# Mutating a minibinder against a DUF4166 protein

The surface this binder covers is made of a short helix lined with leucines and isoleucines, together with neighboring strands and loops. It belongs to a DUF4166 domain-containing protein from Rhodospirillales. The binder is a 67-residue miniprotein with three helices.

Target sequence: MSLYRRVLGEKFETLPETLQVAHEFEGQRCLTGRVDVRCSETIIGKVLLRLLKLPRPGVDLTARILLQETGQGERWHREFGDDSFSSRVTPHRAKAGCIVETMGGVSAVVRLTAVPDGLQWNVESLSLLGLPLPHAIAPVTQAEERQIDGRYRFEVVITLPLLGLLISYRGWLQPDSLPAEQRIA

Starting binder: DDELTEWERRFFASLGFSESEFSPDDPEFREFLRAFRAFRREPGGDSPSLLAFYAFAVAYARALRSR

Folding the sequences together gives this model.
């Protein structure tokens, strides 16, 4: 049973078809498409991005996302152009409808909310190296997955209080016609 | 001093910055570097954790906005 089906339960069936196809798989799923990436222009923002190992900016970059089943959830490996970054995603142990996404030292508790044309990510809390971030200094994340014109689209916008945009990326994906195992090896 | 130390050059290079991005003539870079050096002189600054660096980033941003 896929992660999204475990977390969303019956609400998984209300998702648009492209989102269901993307998240319904055995073992692994490879998605490919295109992405635009915008980043902070400030020196402090650029340093943060590099420390967090987040991608560099670009327009119409190739996008590849590998979702792999794990014993506790999924691993999501993203390749945007020549940059890659990975996270682990698990069901929240106590909050129904929530996942925990961990990337490096950052962890987010995210509520997944099914809406008519997709899925919204509502970040409920963030921690850094196991310490909760106060709301006043925590990044603000806007993230969604949508079906638009028959395509699976995604958008993530992360802003920092007082610094503005840290990173945003938006694009589209479709199931890859090539076996994902050959690309990972 | 306007020149990067050997440690600073290695640090920024390890993050993937090119040497052209470290122009000593850039006022933003000079201001950032001054603040970064002061942060590094604090306890634990030699090897700052991601949390410590994030706290520095917030403080730096607050200082810029208050001007």
């Amino acid at each position: 049973m896929s992660l999204y089906r475990r977390v969303l339960g019956e609400k998984f069936e209300t998702l648009p078809e492209t989102l269901q196809v993307a998240h319904e798989f055995e073992g692994q799923r490879c998605l490919t498409g295109r992405v635009d990436v915008r980043c902070s222009e400030t020196i402090i923002g650029k340093v943060l991005l590099r420390l967090l190992k987040l991608p560099r900016p670009g327009v119409d970059l190739t996008a590849r996302i590998l979702l792999q089943e794990t014993g506790q959830g999924e691993r999501w490996h993203r390749e945007f152009g020549d940059d890659s970054f990975s996270s682990r995603v698990t069901p929240h142990r106590a909050k129904a409808g929530c996942i925990v996404e961990t990337m490096g030292g950052v962890s987010a508790v995210v509520r997944l909310t099914a809406v008519p044309d997709g899925l919204q990510w509502n970040v409920e809390s963030l921690s850094l190296l196991g310490l909760p971030l106060p709301h006043a200094i925590a990044p603000v994340t806007q993230a969604e997955e949508r079906q638009i014109d028959g395509r699976y689209r995604f958008e993530v916008v992360i802003t920092l209080p007082l610094l503005g945009l840290l990173i945003s990326y938006r694009g589209w994906l479709q199931p890859d016609s090539l076996p994902a195992e050959q690309r990972i090896a | 001093d306007d020149e990067l130390t050997e440690w600073e050059r290695r640090f920024f290079a390890s993050l993937g910055f090119s040497e052209s991005e470290f122009s000593p003539d850039d006022p933003e870079f000079r201001e950032f570097l001054r603040a970064f050096r002061a942060f590094r002189r604090e306890p634990g600054g030699d090897s700052p954790s991601l949390l410590a660096f994030y706290a520095f980033a917030v403080a730096y941003a607050r200082a810029l906005r208050s001007r």

Every structure and outcome here is computed, and none is measured in a lab. Each design is built on, and compared with, the current lead, which at first is the starting binder. Mutations always refer to the binder.

## 1. E28R

Q: What does the charge reversal E28R do in helix 2?

A: It underperforms in silico. E28 rests against target I43 and hydrogen-bonds to its backbone, while arginine only grazes that residue. A carboxylate can accept a hydrogen bond from a backbone NH and arginine cannot, which may explain the drop.

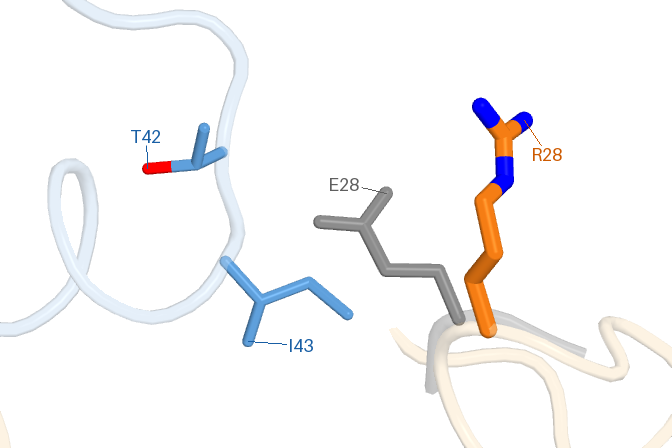
E28R beside target T42 and I43, with the old side chain in gray, the new one in orange and target residues in blue. In every panel, a dashed line is a polar contact in that particular model; the discussion ignores those that don't recur across predictions.

## 2. G16M, F17R, R62Q

Q: How do G16M and F17R, in the loop after helix 1, fare with R62Q in helix 3?

A: Together they are predicted to diminish binding. Position 16 loses its backbone hydrogen bond to target R50. F17 lies against target K46, V47 and R50, whereas R17 forms a salt bridge with target D83 and sits near the like charge of target R56. Q62 meets target L162 more fully. The rearranged loop may be the cost, but no mutation is isolated.

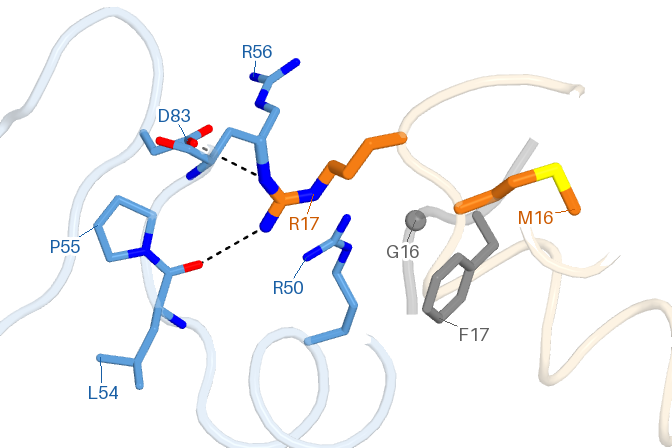
F17R and G16M near target R50, R56 and D83, with the old binder laid onto the new pose.

## 3. E28L, R65K

Q: What happens when E28L is paired with R65K, near the end of helix 3?

A: The pair underperforms badly in silico. The binder can no longer be placed with confidence, so new contacts cannot be read. Leucine cannot make E28's hydrogen bond to target I43, which fits the E28R result, though altering R65's contact with target L162 may also contribute.

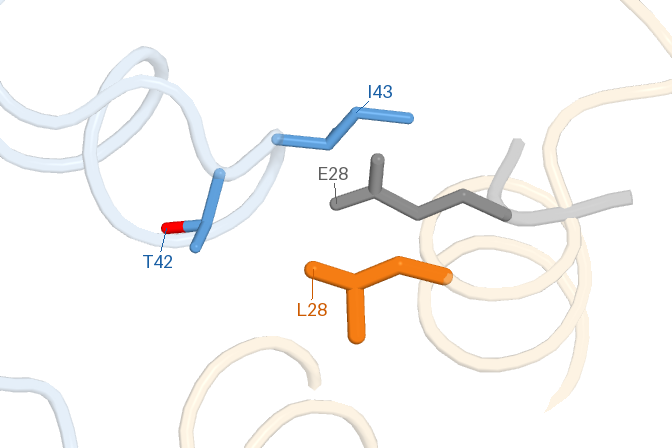
E28L near target T42 and I43, with the variant laid onto the earlier design's pose.

## 4. D46R

Q: Does D46R, in the loop before helix 3, make a difference?

A: It is predicted to boost binding and becomes the current lead. Neither side chain keeps a lasting contact with the target, and elsewhere binder Y54 loses its packing against target I137. The contacts do not explain the gain.

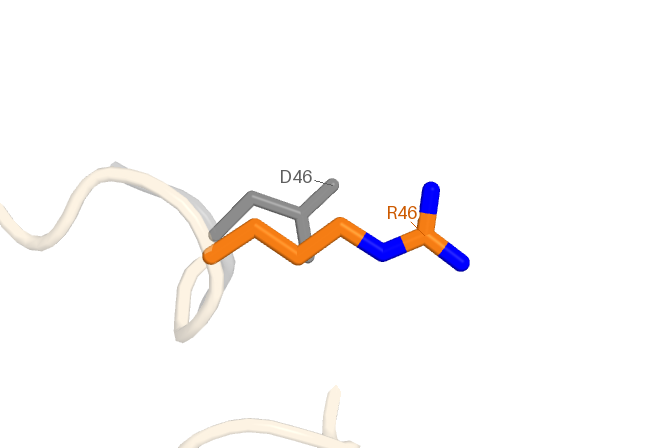
D46R, with no target residue close enough to be drawn.

## 5. L51V, Y54P, A61V

Q: How does helix 3 respond to L51V, Y54P and A61V?

A: The trio is predicted to be severely damaging. Y54 nestles among target L48, L128 and L160 and hydrogen-bonds to the backbone of target I137. Proline loses that bond, only brushes the first two leucines and tends to disrupt helices, making it the likeliest culprit. However, position 51 also shifts from target L128 to L129, while V61 stays against target L162 and L163.

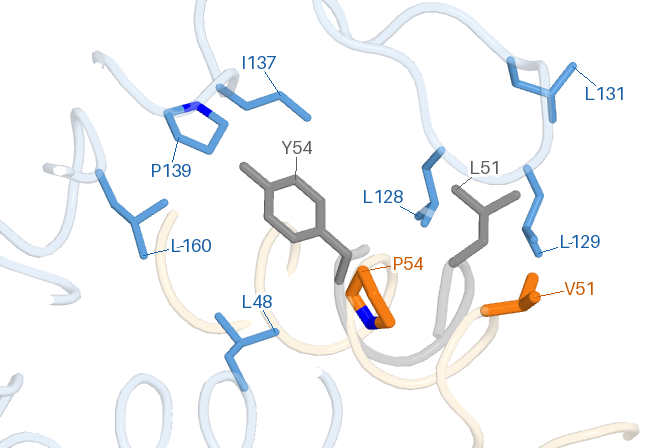
Y54P and L51V among target L48, L128, L129, I137 and L160.

## 6. L15G

Q: What comes of L15G, at the end of helix 1?

A: This mutation is expected to hurt a great deal. L15 leans on target R50 and L51, while glycine keeps only a faint touch with R50. Removing the side chain probably uncovers hydrophobic surface, and glycine's flexibility may loosen the helix too.

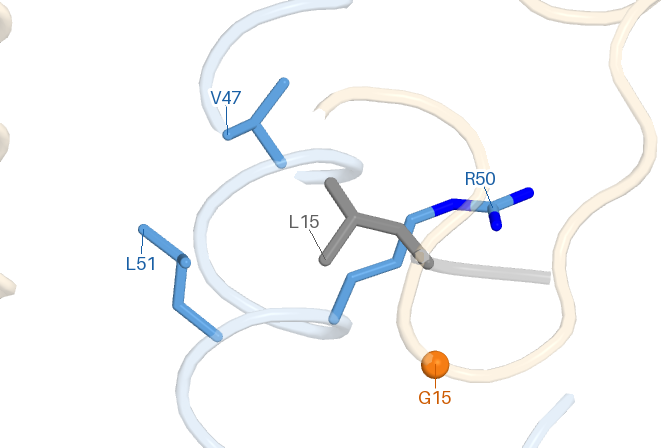
L15G beside target V47, R50 and L51.

## 7. F32Y

Q: What does the added hydroxyl of F32Y do in helix 2?

A: It is predicted to diminish binding. F32 covers target I43, I44 and V47, and tyrosine keeps the isoleucines but loses the valine. A polar hydroxyl may be hard to accommodate among these nonpolar side chains.

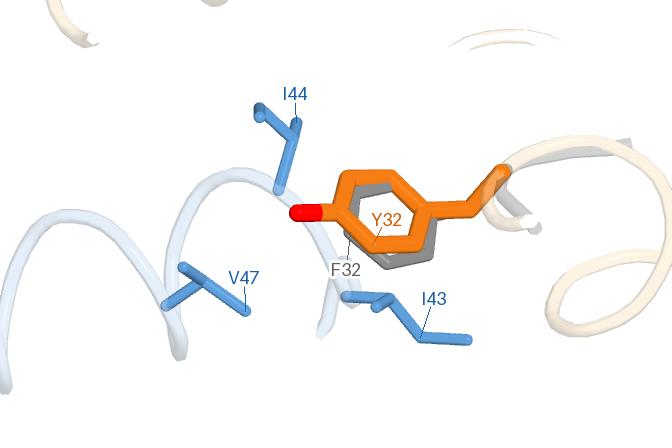
F32Y against target I43, I44 and V47.

## 8. F22V, P43N, R65A

Q: What about F22V in the first loop, P43N in helix 2 and R65A in helix 3?

A: This design outperforms the current lead in silico and replaces it, carrying all three forward alongside D46R. F22's marginal contact with target I43 disappears, position 43 stays off the interface, and A65 only skims target L162, where arginine made fuller contact. None of this explains the gain or singles out a mutation, but a long side chain at 65 appears dispensable.

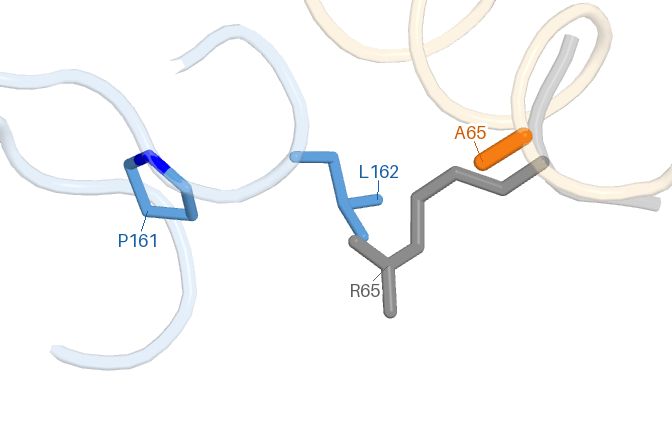
R65A near target P161 and L162.

## 9. F11Q

Q: How does F11Q play out in helix 1?

A: The design underperforms in silico. Neither residue consistently touches the target, and a new contact between binder L50 and target L51 does not explain a loss. Perhaps phenylalanine supports the binder's own fold in a way polar glutamine cannot.

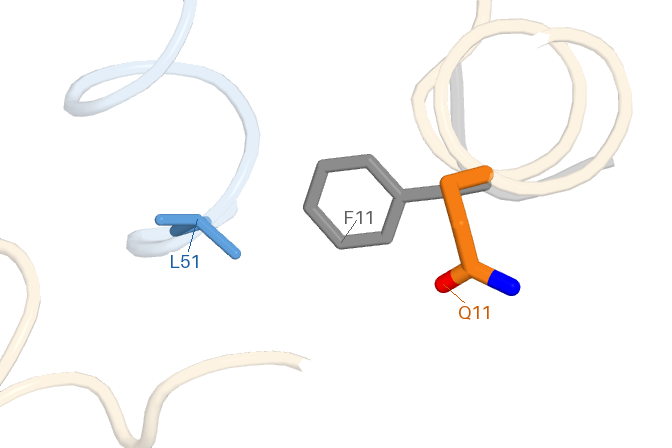
F11Q near target L51.

## 10. F56Y, A61V

Q: What is the effect of F56Y with A61V, both in helix 3?

A: The combination is expected to hurt. Position 56 still meets target I44, and 61 still meets target L162 and L163, but binder Y54 loses target P139. The added bulk may nudge the helix. A61V has now appeared in two underperforming designs, though never alone.

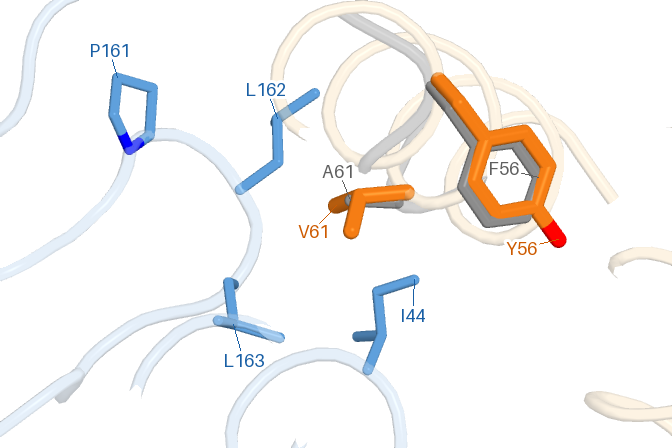
A61V and F56Y with target I44, L162 and L163.

## 11. F32M, Y54L

Q: What follows when F32M and Y54L swap aromatic rings for aliphatic chains?

A: The swaps are predicted to be damaging. M32, like Y32 before it, loses target V47, although binder F12 picks it up. L54 retains target L133, I137 and L160 but gives up L48, L128, P139 and the backbone hydrogen bond. Leucine lacks tyrosine's reach and hydroxyl, a plausible cause, though either mutation could be responsible.

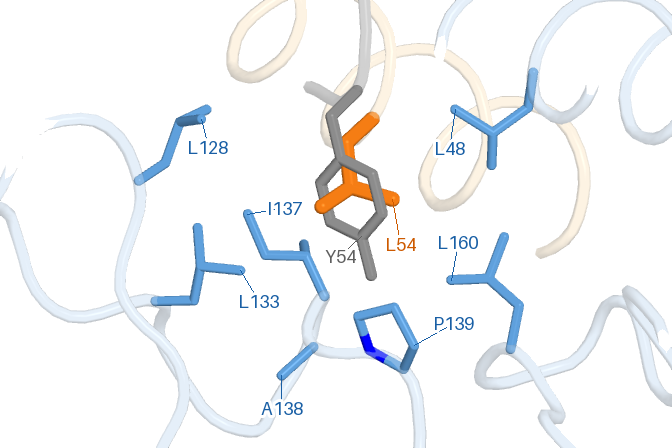
Y54L among target L48, L128, L133, I137, P139 and L160.

## 12. F29W, L51R

Q: How do F29W in helix 2 and L51R in helix 3 perform together?

A: They are predicted to diminish binding. W29 keeps target I43. R51 loses target L129 but holds L128 and L131 and hydrogen-bonds to the backbone of target L131 and P132. Across the interface, binder L15 and G16 let go of target R50, while binder E21 forms a salt bridge with target R56. The binder seems to shift, and its new polar contacts apparently do not compensate.

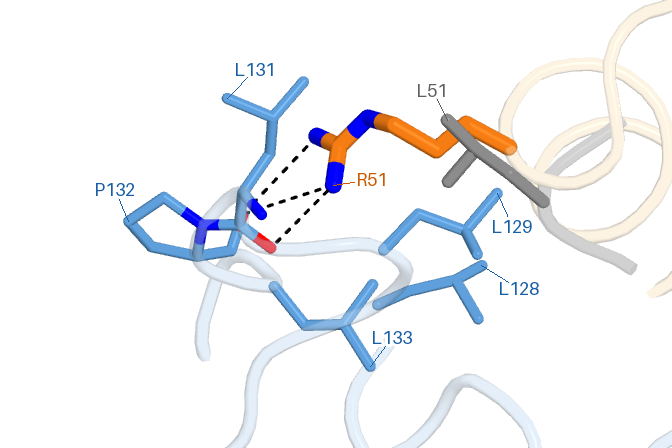
L51R beside target L128, L129, L131 and P132.

## 13. F17T

Q: What does F17T do in the first loop?

A: It is predicted to be tolerated, with no clear gain, so the current lead stays. Threonine gives up the ring's packing against target K46, V47 and R50, and only grazes target I43 and K46. The backbone hydrogen bonds from binder L15 and G16 to target R50 also go. Helix 1 seems to compensate: binder S14 hydrogen-bonds to target R50, while binder F11 and F12 reach target V47 and I43, respectively.

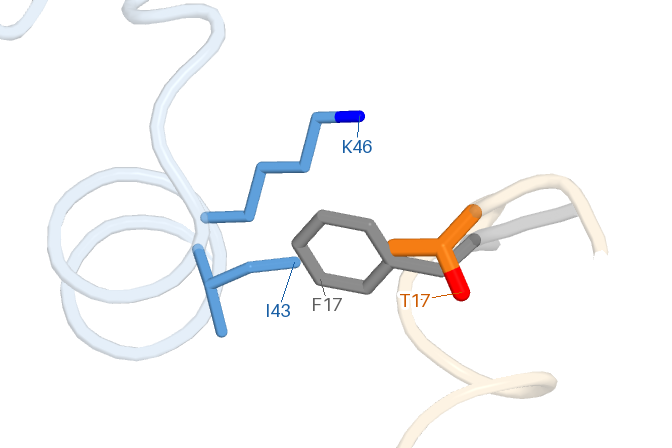
F17T near target I43 and K46, with the old binder laid onto the new pose.

## 14. L50W

Q: What is the outcome of L50W, early in helix 3?

A: Tryptophan underperforms leucine in silico. It keeps target L52 and L128 and adds L48, but binder Y54 loses target L133 and P139. The large ring may gain its contact by displacing the tyrosine one turn away.

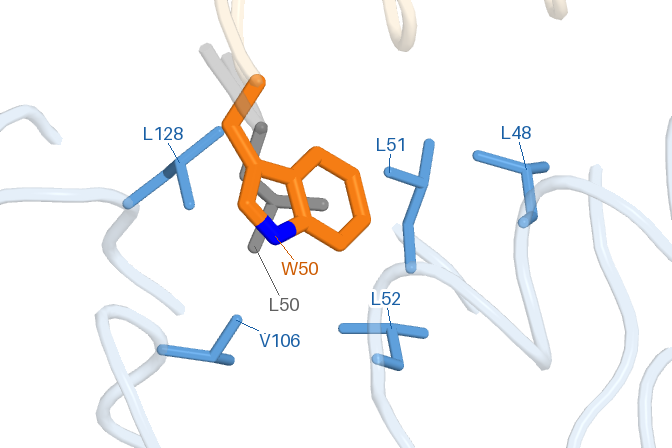
L50W among target L48, L51, L52, V106 and L128.

## 15. L51I

Q: How does L51I compare, one position along?

A: Predicted binding is essentially unchanged, and the mutation is not kept. Isoleucine touches target L128, L129 and L131 just as leucine does, suggesting that either hydrophobic shape suits this spot.

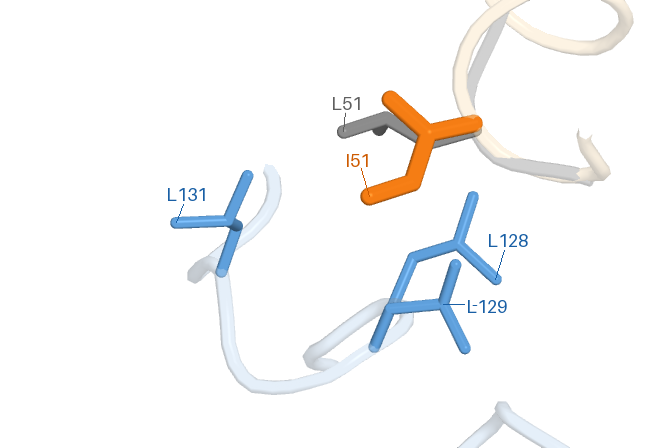
L51I against target L128, L129 and L131.

## 16. S49D, Y60R

Q: What happens with two new charges, S49D just before helix 3 and Y60R within it?

A: The pair is predicted to be advantageous and joins the current lead. D49 sits more fully against target L129 than serine does. R60 takes over tyrosine's contact with target I44, while binder F56 and A57 lose theirs. Aspartate may stabilize the start of the helix, and arginine can lay its carbon chain along isoleucine, but neither mutation can be credited alone.

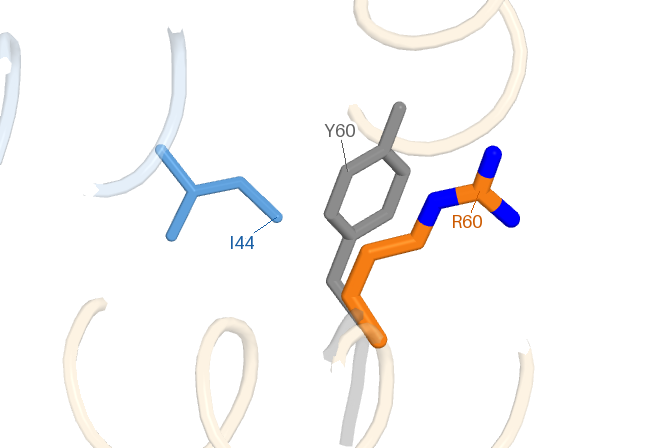
Y60R beside target I44.

## 17. R46S

Q: What does R46S do to the loop before helix 3?

A: It performs about the same in silico and is not adopted. Neither residue holds a contact with the target. Since serine does as well as arginine, the earlier D46R gain may come from removing aspartate rather than adding positive charge.

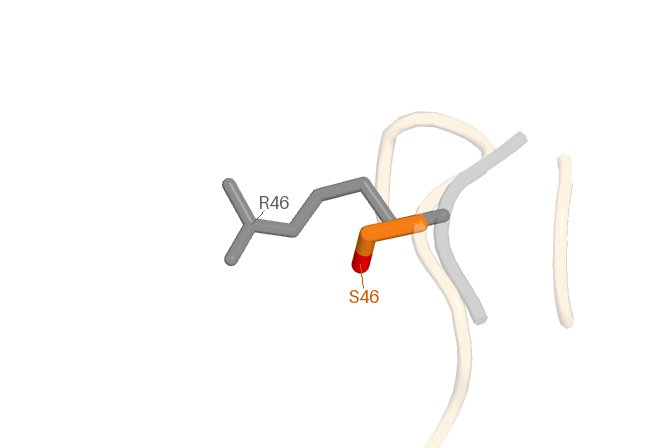
R46S, with no target residue close enough to be drawn.

## What this target wants

The best design overall is design 16, carrying F22V, P43N, D46R, S49D, Y60R and R65A. It far outperforms the starting binder in silico, with a confidently predicted interface.

Final binder: DDELTEWERRFFASLGFSESEVSPDDPEFREFLRAFRAFRRENGGRSPDLLAFYAFAVARARALASR

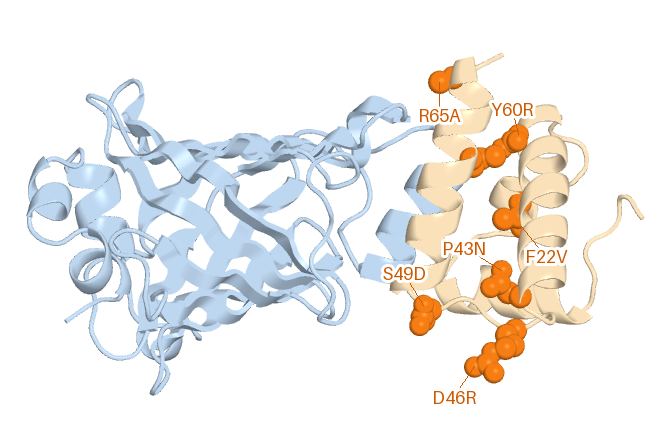
The final complex, with the target in pale blue, the binder in pale orange and side chains that differ from the start as orange spheres.

The predictions favor a hydrophobic center with closely fitted side chains. On the binder, that means leucine at 15 against target R50 and L51, phenylalanine at 32 over target I43 and I44, leucine at 50, and leucine or isoleucine at 51 against target L128, L129 and L131. Tyrosine at 54 spans several target leucines and hydrogen-bonds to the backbone of target I137, although it is never mutated alone. Binder F53, which is untested, covers the target helix, and small A61 meets target L162 and L163.

Around this center, the predictions favor keeping binder F11 and E28, though E28's hydrogen bond is not seen in the final model. Position 17 tolerates threonine, and 46 does better with arginine or serine than aspartate. The gains all come from the rim or outside the interface, where the final design accommodates D49, R60 and A65.

The predictions argue against glycine at 15, arginine at 28, tyrosine at 32, tryptophan at 50 and, less directly, proline in helix 3. Added contacts deserve caution when they come at the expense of those made by binder Y54.